Antibody variants against a gammaproteobacterial DUF3509 protein

The antibody Fv covered a patch of beta strands and adjoining loops on a DUF3509 domain-containing protein from Gammaproteobacteria. The strands presented mostly small side chains, such as serine, threonine and valine. One loop carried alternating arginines and prolines, and another an aspartate followed by threonines.

Target sequence: MENGHRQLVEKLFAPLRATFSRPRPDGSVVLSLIDEADTTAYSRVLQKLQINDSNAFNQSLEDIRLELAVRAGNIPAEMRKVLKEQDSIISYHHA

Starting antibody: VH: QVQLVQSGAEVKKPGASVKVSCKGSGYTFTSYSIHWVRQAPGQRLEWIGEIWPGKGTTYYNQKFKGRVTLTVDISASTAYMELSSLRSEDTAVYYCAREYEDDDYLDALDVWGQGTLVTVSS VL: DVVMTQSPLSLPVTPGEPASISCRSSQSLVLVKNISQLNWYLQKPGQSPQLLIYGASNRASGVPDRFSGSGSGTDFTLKISRVEAEDVGVYYCMQFKPNPLTFGQGTKVEIK

Computed backbone of the complex, before any changes:
């Protein structure tokens, strides 16, 4: 199960590598994306439902992709325009 | 003041079961996971599994698959490890230990019980 | 399973001298904030293990500052700046990242 999750994450976020913590008592895990220098570029707690449900997992990956794009300032001009026009629709991010 | 106190030594025959207790005091028992670790004579420490008393969630080392059962009695602030189908290679000191996790998800076994010697001999 | 390898396995020391113990993991232990899930424990003769270091370099409460941990990823070191008689025992590294939790072979520190 985690090997399939790791492979999908690494395909989507190449060249970053994916690593996961052991499961925590509530079934959640920490996902970290590791760069080529073996440095943590990103970390996020994934809840049990996000790990065990394909739709929730894919949504989590999309949220991570958008968050990384925002942090890097590398949101494509076309995407920035779309996001601004859909502001009331794309108000789903949380801290 | 935080303490884990284990039950006394056991002598068992091959094929029997043993149940070791671990009583916590000086802290909120349901807020911390309890791990079980054993050490055969002259060998390294070996992780058996973990139980979270708050929800009863367990994780086991696959090496012990089907032979170990971890349980808790919340009202007694006591964790139990039961190991069945004992073999001579199960002779070891068995420890319970409390897990601490800080705000950065760094984990440690910060408090250990005194150990329980289980001897399995014909 | 992650294999933890310690060296040396036996370390005779003279009191007052420094000691250094190496630990290597078969895979990276880095997780959050570039911190590795690596612990050090001391088992004194006749006692249960006690926590010395967590997160590769953080001293546990009550641990003297002559103990320091360093390293990241797969290579880790425990240093004792000036060994005291009470420091004798077996030192273990342990990884706390994937299950099963795994320990090194141990390094027996003894006074020569």
């Amino acid at each position: 199960m985690e090997n399939g999750h790791r492979q999908l994450v690494e395909k989507l976020f190449a060249p970053l590598r994916a690593t996961f913590s052991r499961p925590r008592p509530d079934g959640s895990v920490v996902l970290s994306l590791i760069d080529e220098a073996d440095t943590t570029a990103y970390s996020r707690v994934l809840q049990k439902l996000q790990i065990n449900d394909s739709n929730a997992f894919n949504q989590s990956l999309e949220d991570i992709r958008l968050e990384l794009a925002v942090r890097a300032g590398n949101i494509p001009a076309e995407m920035r325009k779309v996001l601004k026009e859909q502001d009331s629709i794309i108000s789903y991010h949380h801290a | 003041q935080v303490q884990l106190v284990q039950s006394g030594a056991e002598v068992k025959k091959p094929g029997a079961s043993v149940k070791v207790s671990c009583k916590g005091s000086g802290y909120t028992f349901t807020s911390y996971s309890i791990h079980w670790v054993r050490q055969a004579p002259g060998q390294r420490l070996e992780w058996i599994g973990e139980i979270w008393p708050g929800k009863g969630t367990t994780y086991y080392n696959q090496k012990f698959k089907g032979r170990v059962t971890l349980t808790v009695d919340i009202s007694a602030s006591t964790a139990y490890m039961e190991l069945s189908s004992l073999r001579s290679e199960d002779t070891a000191v068995y420890y319970c230990a409390r897990e601490y996790e800080d705000d950065d998800y760094l984990d440690a076994l910060d408090v250990w019980g005194q150990g329980t010697l289980v001897t399995v001999s014909s | 399973d992650v294999v933890m390898t310690q060296s040396p396995l036996s370390l005779p020391v003279t009191p007052g001298e420094p000691a250094s113990i190496s630990c290597r993991s078969s895979q990276s232990l880095v997780l959050v904030k570039n911190i590795s899930q690596l612990n050090w424990y001391l088992q004194k003769p006749g006692q249960s293990p006690q926590l010395l270091i967590y997160g590769a370099s953080n001293r546990a409460s009550g641990v003297p500052d002559r103990f320091s941990g360093s390293g990241s990823g797969t290579d880790f070191t425990l240093k004792i700046s000036r060994v005291e008689a009470e420091d004798v025992g077996v030192y273990y590294c342990m990884q706390f990242k994937p299950n099963p939790l795994t320990f090194g072979q141990g390094t027996k520190v003894e006074i020569k």

All structures were modeled, and every statement about binding is a prediction from those models, not a measurement. HC and LC mark the antibody's heavy and light chains, and residues without a chain label belong to the target. Numbering is sequential along each chain. Each variant was made from, and compared with, the parent sequence, meaning the best design up to that point.

Variant 1 combined HC threonine 57 to phenylalanine with LC asparagine 99 to lysine. The threonine had rested against Pro25 and hydrogen-bonded to its backbone, while the asparagine had lain against Arg22. The pair ranked far lower and gave no reliable pose. Either the lost hydroxyl or a positive charge beside Arg22 could have been responsible.

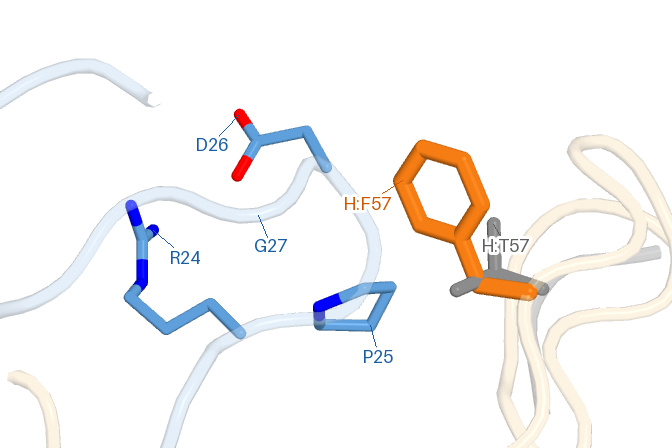
HC threonine 57 to phenylalanine near Arg24, Pro25 and Asp26, with the old side chain gray, the new one orange and target residues blue. Only one of the repeated predictions is pictured each time, with dashes for its possible hydrogen bonds; the text goes by what most predictions agree on, which may be fewer bonds.

Variant 2 changed HC threonine 57 to serine, again at Pro25, and LC serine 28 to glycine, at a hydrogen bond with Asp38. It was predicted to bind much worse. The complex could not be modeled with confidence, and the missing HC methyl group and LC hydroxyl remained equally plausible causes.

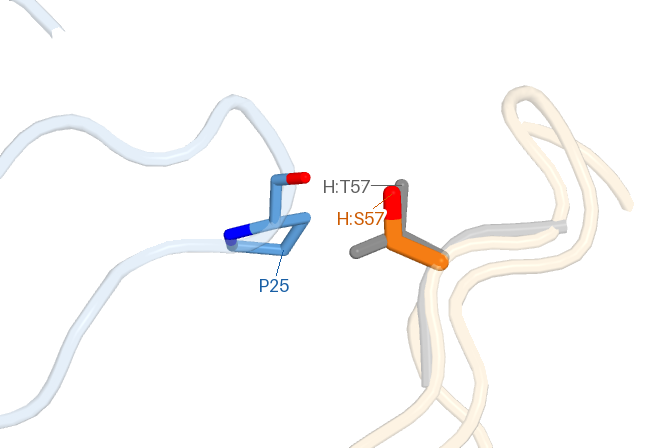
HC threonine 57 to serine beside Pro25.

In CDR-L1, variant 3 took LC leucine 31 to valine. The leucine had nestled against Ser21 and Val30, its backbone hydrogen-bonding to Ser32 and Thr40. The result was a poorer predicted binder with an uncertain pose. Valine, shorter and branched next to the backbone, may have fitted this spot less well.

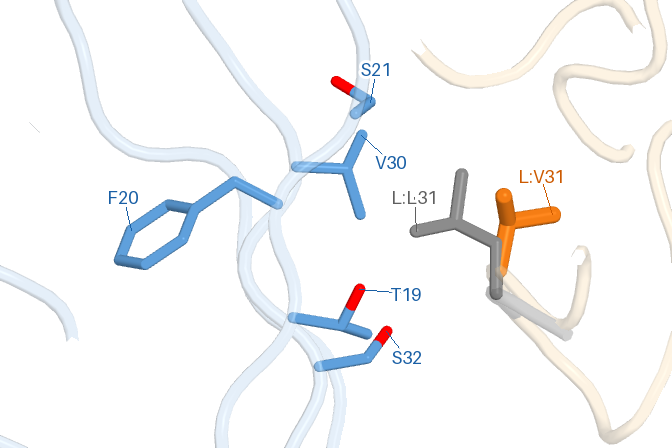
LC leucine 31 to valine near Ser21, Val30 and Ser32.

Variant 4 mutated LC lysine 33 to isoleucine, where the lysine had only grazed Thr40. It ranked far lower. No dependable pose emerged, and so slight a contact did not explain the drop.

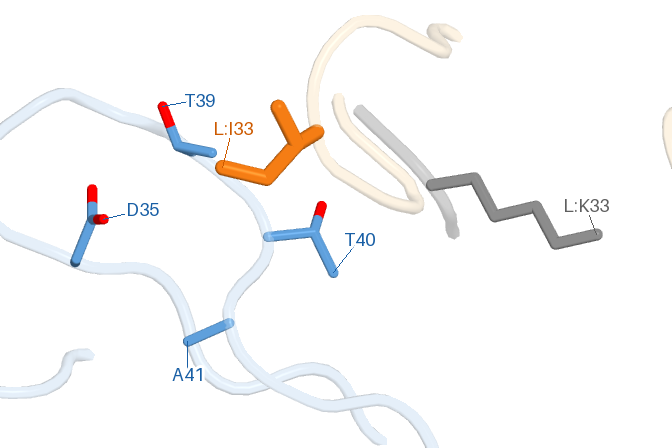
LC lysine 33 to isoleucine near Thr39 and Thr40.

LC valine 32 to glycine, in variant 5, replaced a side chain that had leaned on Ser43. The mutation was predicted to be strongly deleterious, and the binding geometry was unresolved. Glycine may have both removed useful nonpolar surface and loosened CDR-L1.

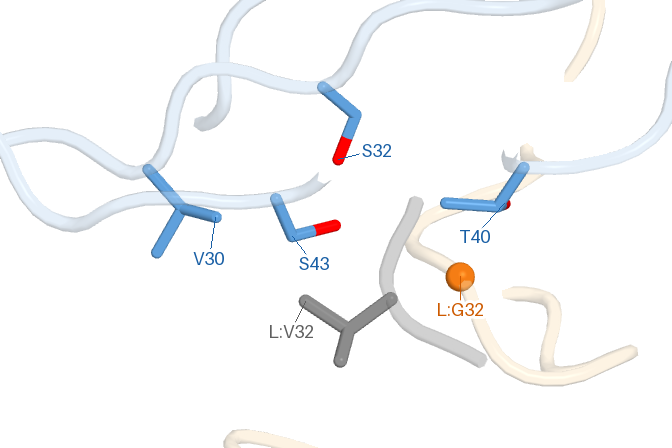
LC valine 32 to glycine near Val30, Ser32 and Ser43.

Variant 6 paired HC tyrosine 105 to phenylalanine with LC proline 98 to serine. The tyrosine had contacted Arg24, Val30 and Val45, and the proline had brushed Arg22. Together they were predicted to be neutral and were not kept. Both new residues preserved those contacts, and LC Lys97 gained a hydrogen bond to the Phe20 backbone. The ring at HC 105 seemed to matter more than its hydroxyl.

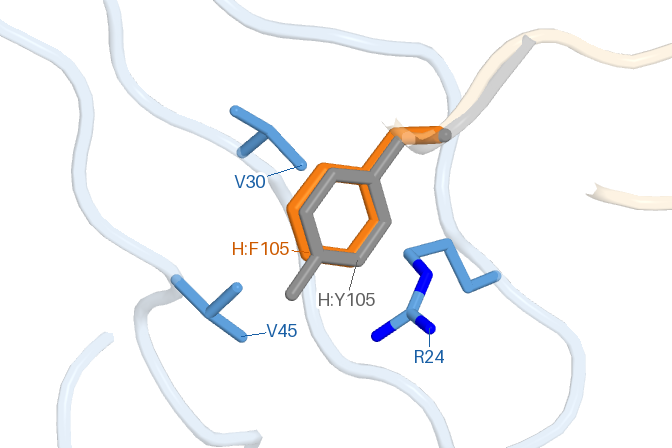
HC tyrosine 105 to phenylalanine with Arg24, Val30 and Val45.

Variant 7 carried HC lysine 55 to tyrosine and LC lysine 97 to aspartate. The HC lysine had scarcely reached Asp26, whereas the LC lysine had packed against and hydrogen-bonded to Thr19 and shared a backbone hydrogen bond with Arg22. This was expected to be a much weaker binder. Without a trustworthy pose, neither the new ring nor the charge reversal could be singled out.

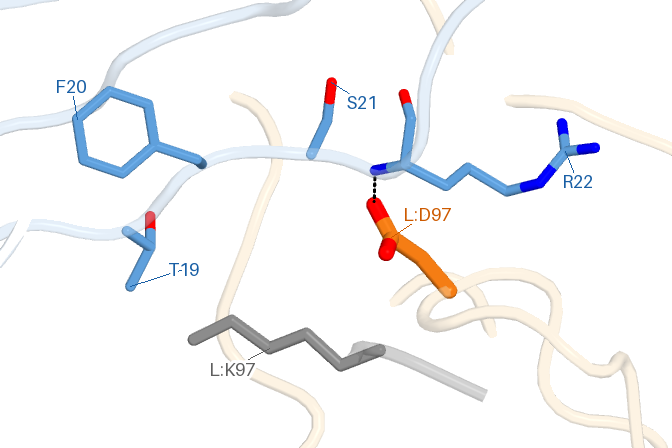
LC lysine 97 to aspartate near Thr19 and Arg22.

Variant 8 changed LC phenylalanine 96 to threonine in CDR-L3, where the ring had pressed against Arg22. It ranked higher and became the parent sequence. Threonine made only glancing contact with Arg22, but LC Leu101 now packed against that arginine, while LC Val32 eased away from Ser43. Removing the bulky ring may have let Arg22 settle more comfortably against the loop.

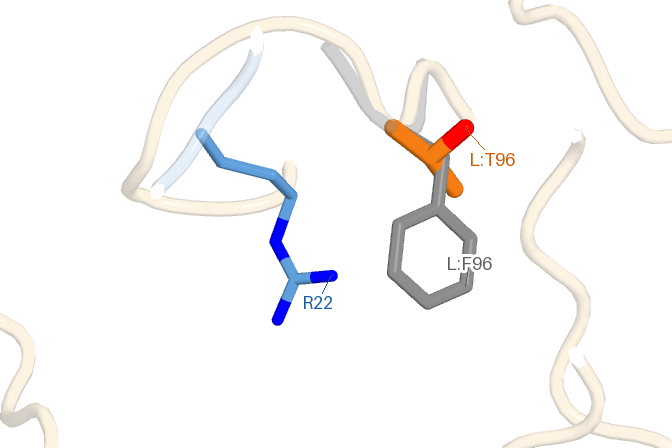
LC phenylalanine 96 to threonine beside Arg22.

Variant 9 introduced LC valine 32 to serine. In the new parent sequence, the valine had lightly touched Val30, Ser32, Thr40 and Ser43. The variant was predicted to bind far worse. Serine kept the same light touches, so contacts did not account for the loss, although a need for nonpolar bulk would also fit the glycine result.

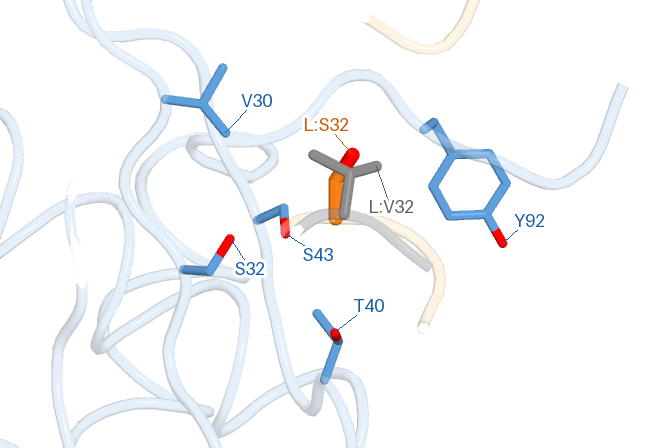
LC valine 32 to serine among Val30, Ser32, Thr40 and Ser43.

Variant 10 joined LC serine 28 to lysine with LC valine 30 to glutamine. The serine had hydrogen-bonded to Asp38, and the valine had skimmed Thr19, Ile34, Asp38 and Thr40. A much poorer predicted binder resulted, with no well-defined pose. The longer side chains may have crowded this edge, even though lysine could in principle pair with Asp38.

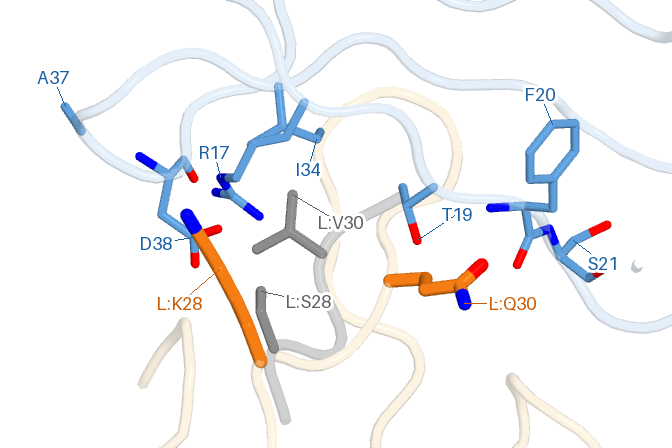
LC serine 28 to lysine and LC valine 30 to glutamine near Thr19, Ile34 and Asp38.

Variant 11 took LC leucine 31 to isoleucine, at the contact with Ser21 and Val30. It ranked far below the parent sequence and could not be placed reliably on the target. Since the two residues are isomers, shape was the likely issue, with branching next to the backbone common to isoleucine and valine.

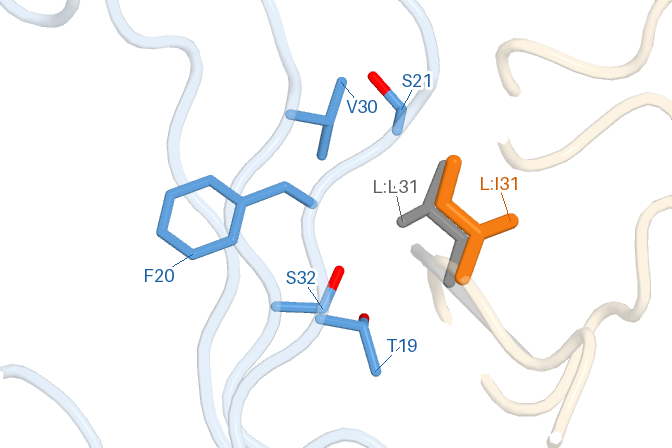
LC leucine 31 to isoleucine near Ser21, Val30 and Ser32.

In CDR-H3, variant 12 changed HC glutamate 101 to histidine. The glutamate had formed a salt bridge with Arg24. The mutation was predicted to be beneficial and was carried forward. Histidine lay against Arg24 and Pro25, while Arg24 gained a salt bridge with HC Asp107 and a hydrogen bond to the HC Asp102 backbone. LC Val32 also closed onto Val30, though HC Tyr105 lost its packing with Val45 and LC Asn34 with Thr39. Arg24 probably benefited from gaining a ring to rest on while still having an acidic partner.

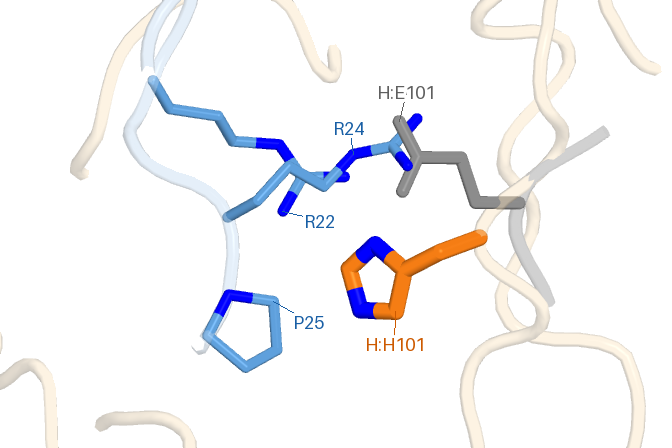
HC glutamate 101 to histidine with Arg22, Arg24 and Pro25.

Variant 13 combined LC lysine 97 to tyrosine with LC leucine 101 to glutamine. The lysine had engaged Thr19 and the Arg22 backbone, and the leucine had flanked Arg22. It was expected to be a far weaker binder, and its pose was uncertain. A bulky ring near Thr19 or lost nonpolar packing at Arg22 might have been the cause.

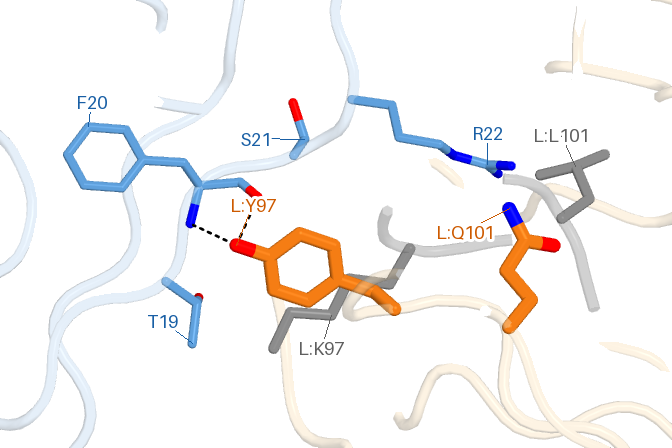
LC lysine 97 to tyrosine and LC leucine 101 to glutamine near Thr19 and Arg22.

HC tryptophan 52 to tyrosine, in variant 14, exchanged the ring lying against Pro25. The variant ranked about the same, so the parent sequence stood. Tyrosine maintained the contact, suggesting that a smaller aromatic face sufficed for the proline.

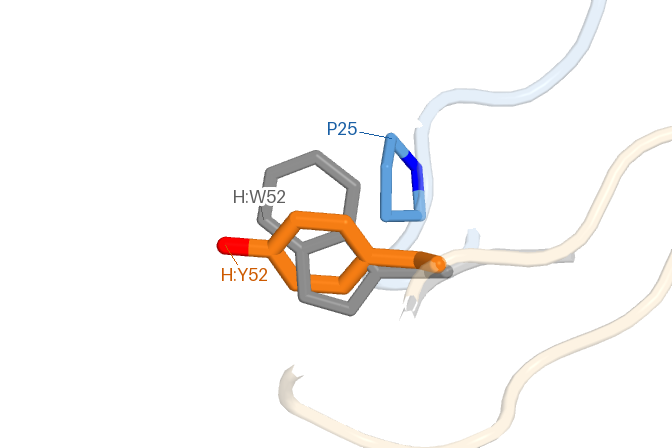
HC tryptophan 52 to tyrosine beside Pro25.

Variant 15 mutated HC aspartate 107 to serine. The aspartate had formed salt bridges with Arg22 and Arg24. This variant was predicted to bind worse. Serine hydrogen-bonded only to Arg22. Although LC Asn34 regained Thr39, HC His101 lost its packing with Arg24 and Pro25, and HC Asp102 its bond to Arg24. The carboxylate apparently helped organize CDR-H3 around the arginines.

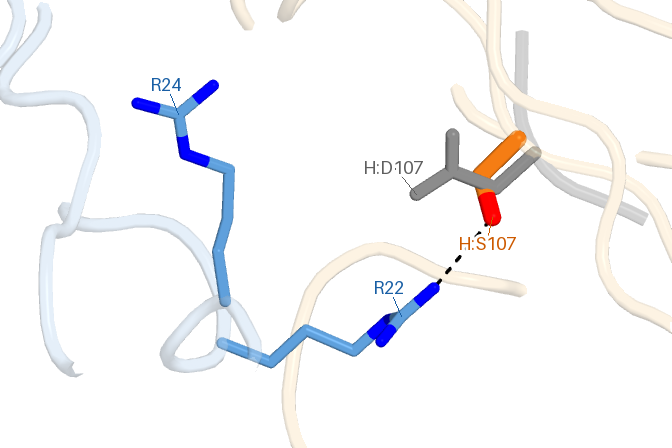
HC aspartate 107 to serine with Arg22 and Arg24.

Variant 16 changed LC valine 32 to isoleucine, where the valine had sat against Val30. It ranked lower. Isoleucine reached Ser43 and Val45 as well as Val30, and the HC His101 backbone gained a hydrogen bond to Arg24. These added contacts did not explain the decline, but the position may have had room for little more than valine.

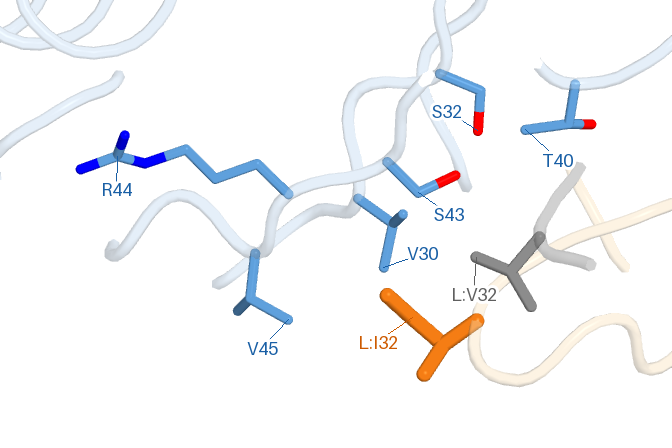
LC valine 32 to isoleucine near Val30, Ser43 and Val45.

Variant 17 took LC leucine 31 to histidine, replacing the side chain seated on Ser21 and Val30. This was predicted to be strongly deleterious. Histidine contacted Thr19, Ser21, Val30 and Ser32, hydrogen-bonding to Ser32 and the Ser21 backbone, and its CDR-L1 neighbors added packing with Asp38 and Thr39. However, its own backbone bond to Ser32 disappeared, as did the LC Lys97 backbone bond to Arg22 and HC His101 packing with Pro25. Accommodating the polar ring may have shifted the surrounding loops.

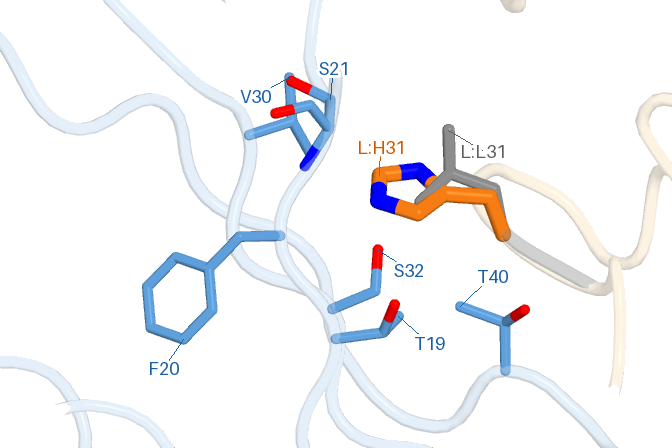
LC leucine 31 to histidine among Thr19, Ser21, Val30 and Ser32.

Variant 18 paired HC tryptophan 52 to tyrosine with LC lysine 97 to leucine. The tryptophan had covered Pro25, and the lysine had lain along Thr19, with hydrogen bonds to it and to the Arg22 backbone. The variant was a better predicted binder, and both mutations were kept. Tyrosine stayed on Pro25, and leucine retained the Thr19 packing and Arg22 backbone bond. The Thr19 hydrogen bond was lost, along with LC Val32 packing against Val30. Because the tyrosine alone had been neutral, the gain probably came from leucine, perhaps by covering Thr19 without bringing a positive charge near the arginine loop.

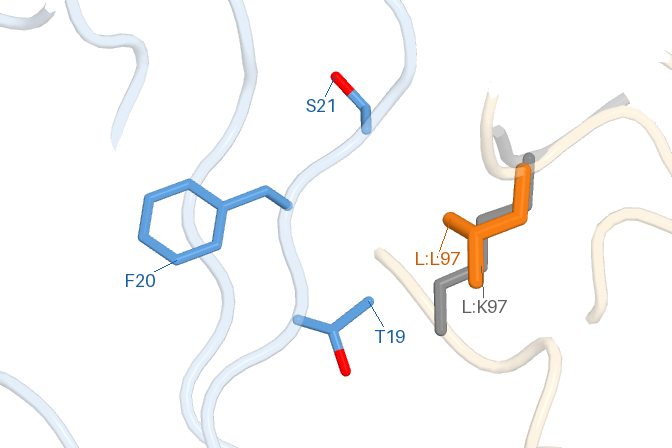
LC lysine 97 to leucine near Thr19, Phe20 and Ser21.

Variant 18 was the best overall, ranking far above the starting antibody with a confidently modeled interface. It differed from the start by HC Tyr52, HC His101, LC Thr96 and LC Leu97.

Final antibody: VH: QVQLVQSGAEVKKPGASVKVSCKGSGYTFTSYSIHWVRQAPGQRLEWIGEIYPGKGTTYYNQKFKGRVTLTVDISASTAYMELSSLRSEDTAVYYCAREYHDDDYLDALDVWGQGTLVTVSS VL: DVVMTQSPLSLPVTPGEPASISCRSSQSLVLVKNISQLNWYLQKPGQSPQLLIYGASNRASGVPDRFSGSGSGTDFTLKISRVEAEDVGVYYCMQTLPNPLTFGQGTKVEIK

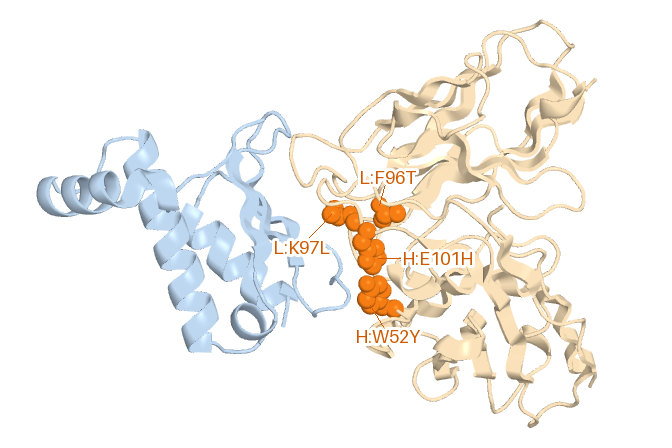
The final complex, with the target pale blue, the antibody pale orange and side chains that differ from the start as orange spheres.

The predictions favored a binder that surrounded the Arg22 to Pro25 loop with acids and rings. HC Glu50, HC Glu99 and HC Asp107 paired with Arg22, and HC Asp107 also held Arg24. Rings at HC 52, 59, 101 and 105 covered Pro23, Arg24 and Pro25, with HC Thr57 bonding to the Pro25 backbone. In CDR-L3, threonine was preferred to phenylalanine at LC 96 and leucine to lysine at LC 97, while LC Asn99 and LC Leu101 flanked Arg22.

Over the strands, the predictions favored leucine at LC 31 and valine at LC 32, with polar LC Ser28 and LC Asn34 bonding to nearby Asp38 and Thr40. They argued against removing the HC 107 charge, putting isoleucine at LC 33, or altering size, branching or polarity at LC 31 and 32, even when the replacement made more contacts.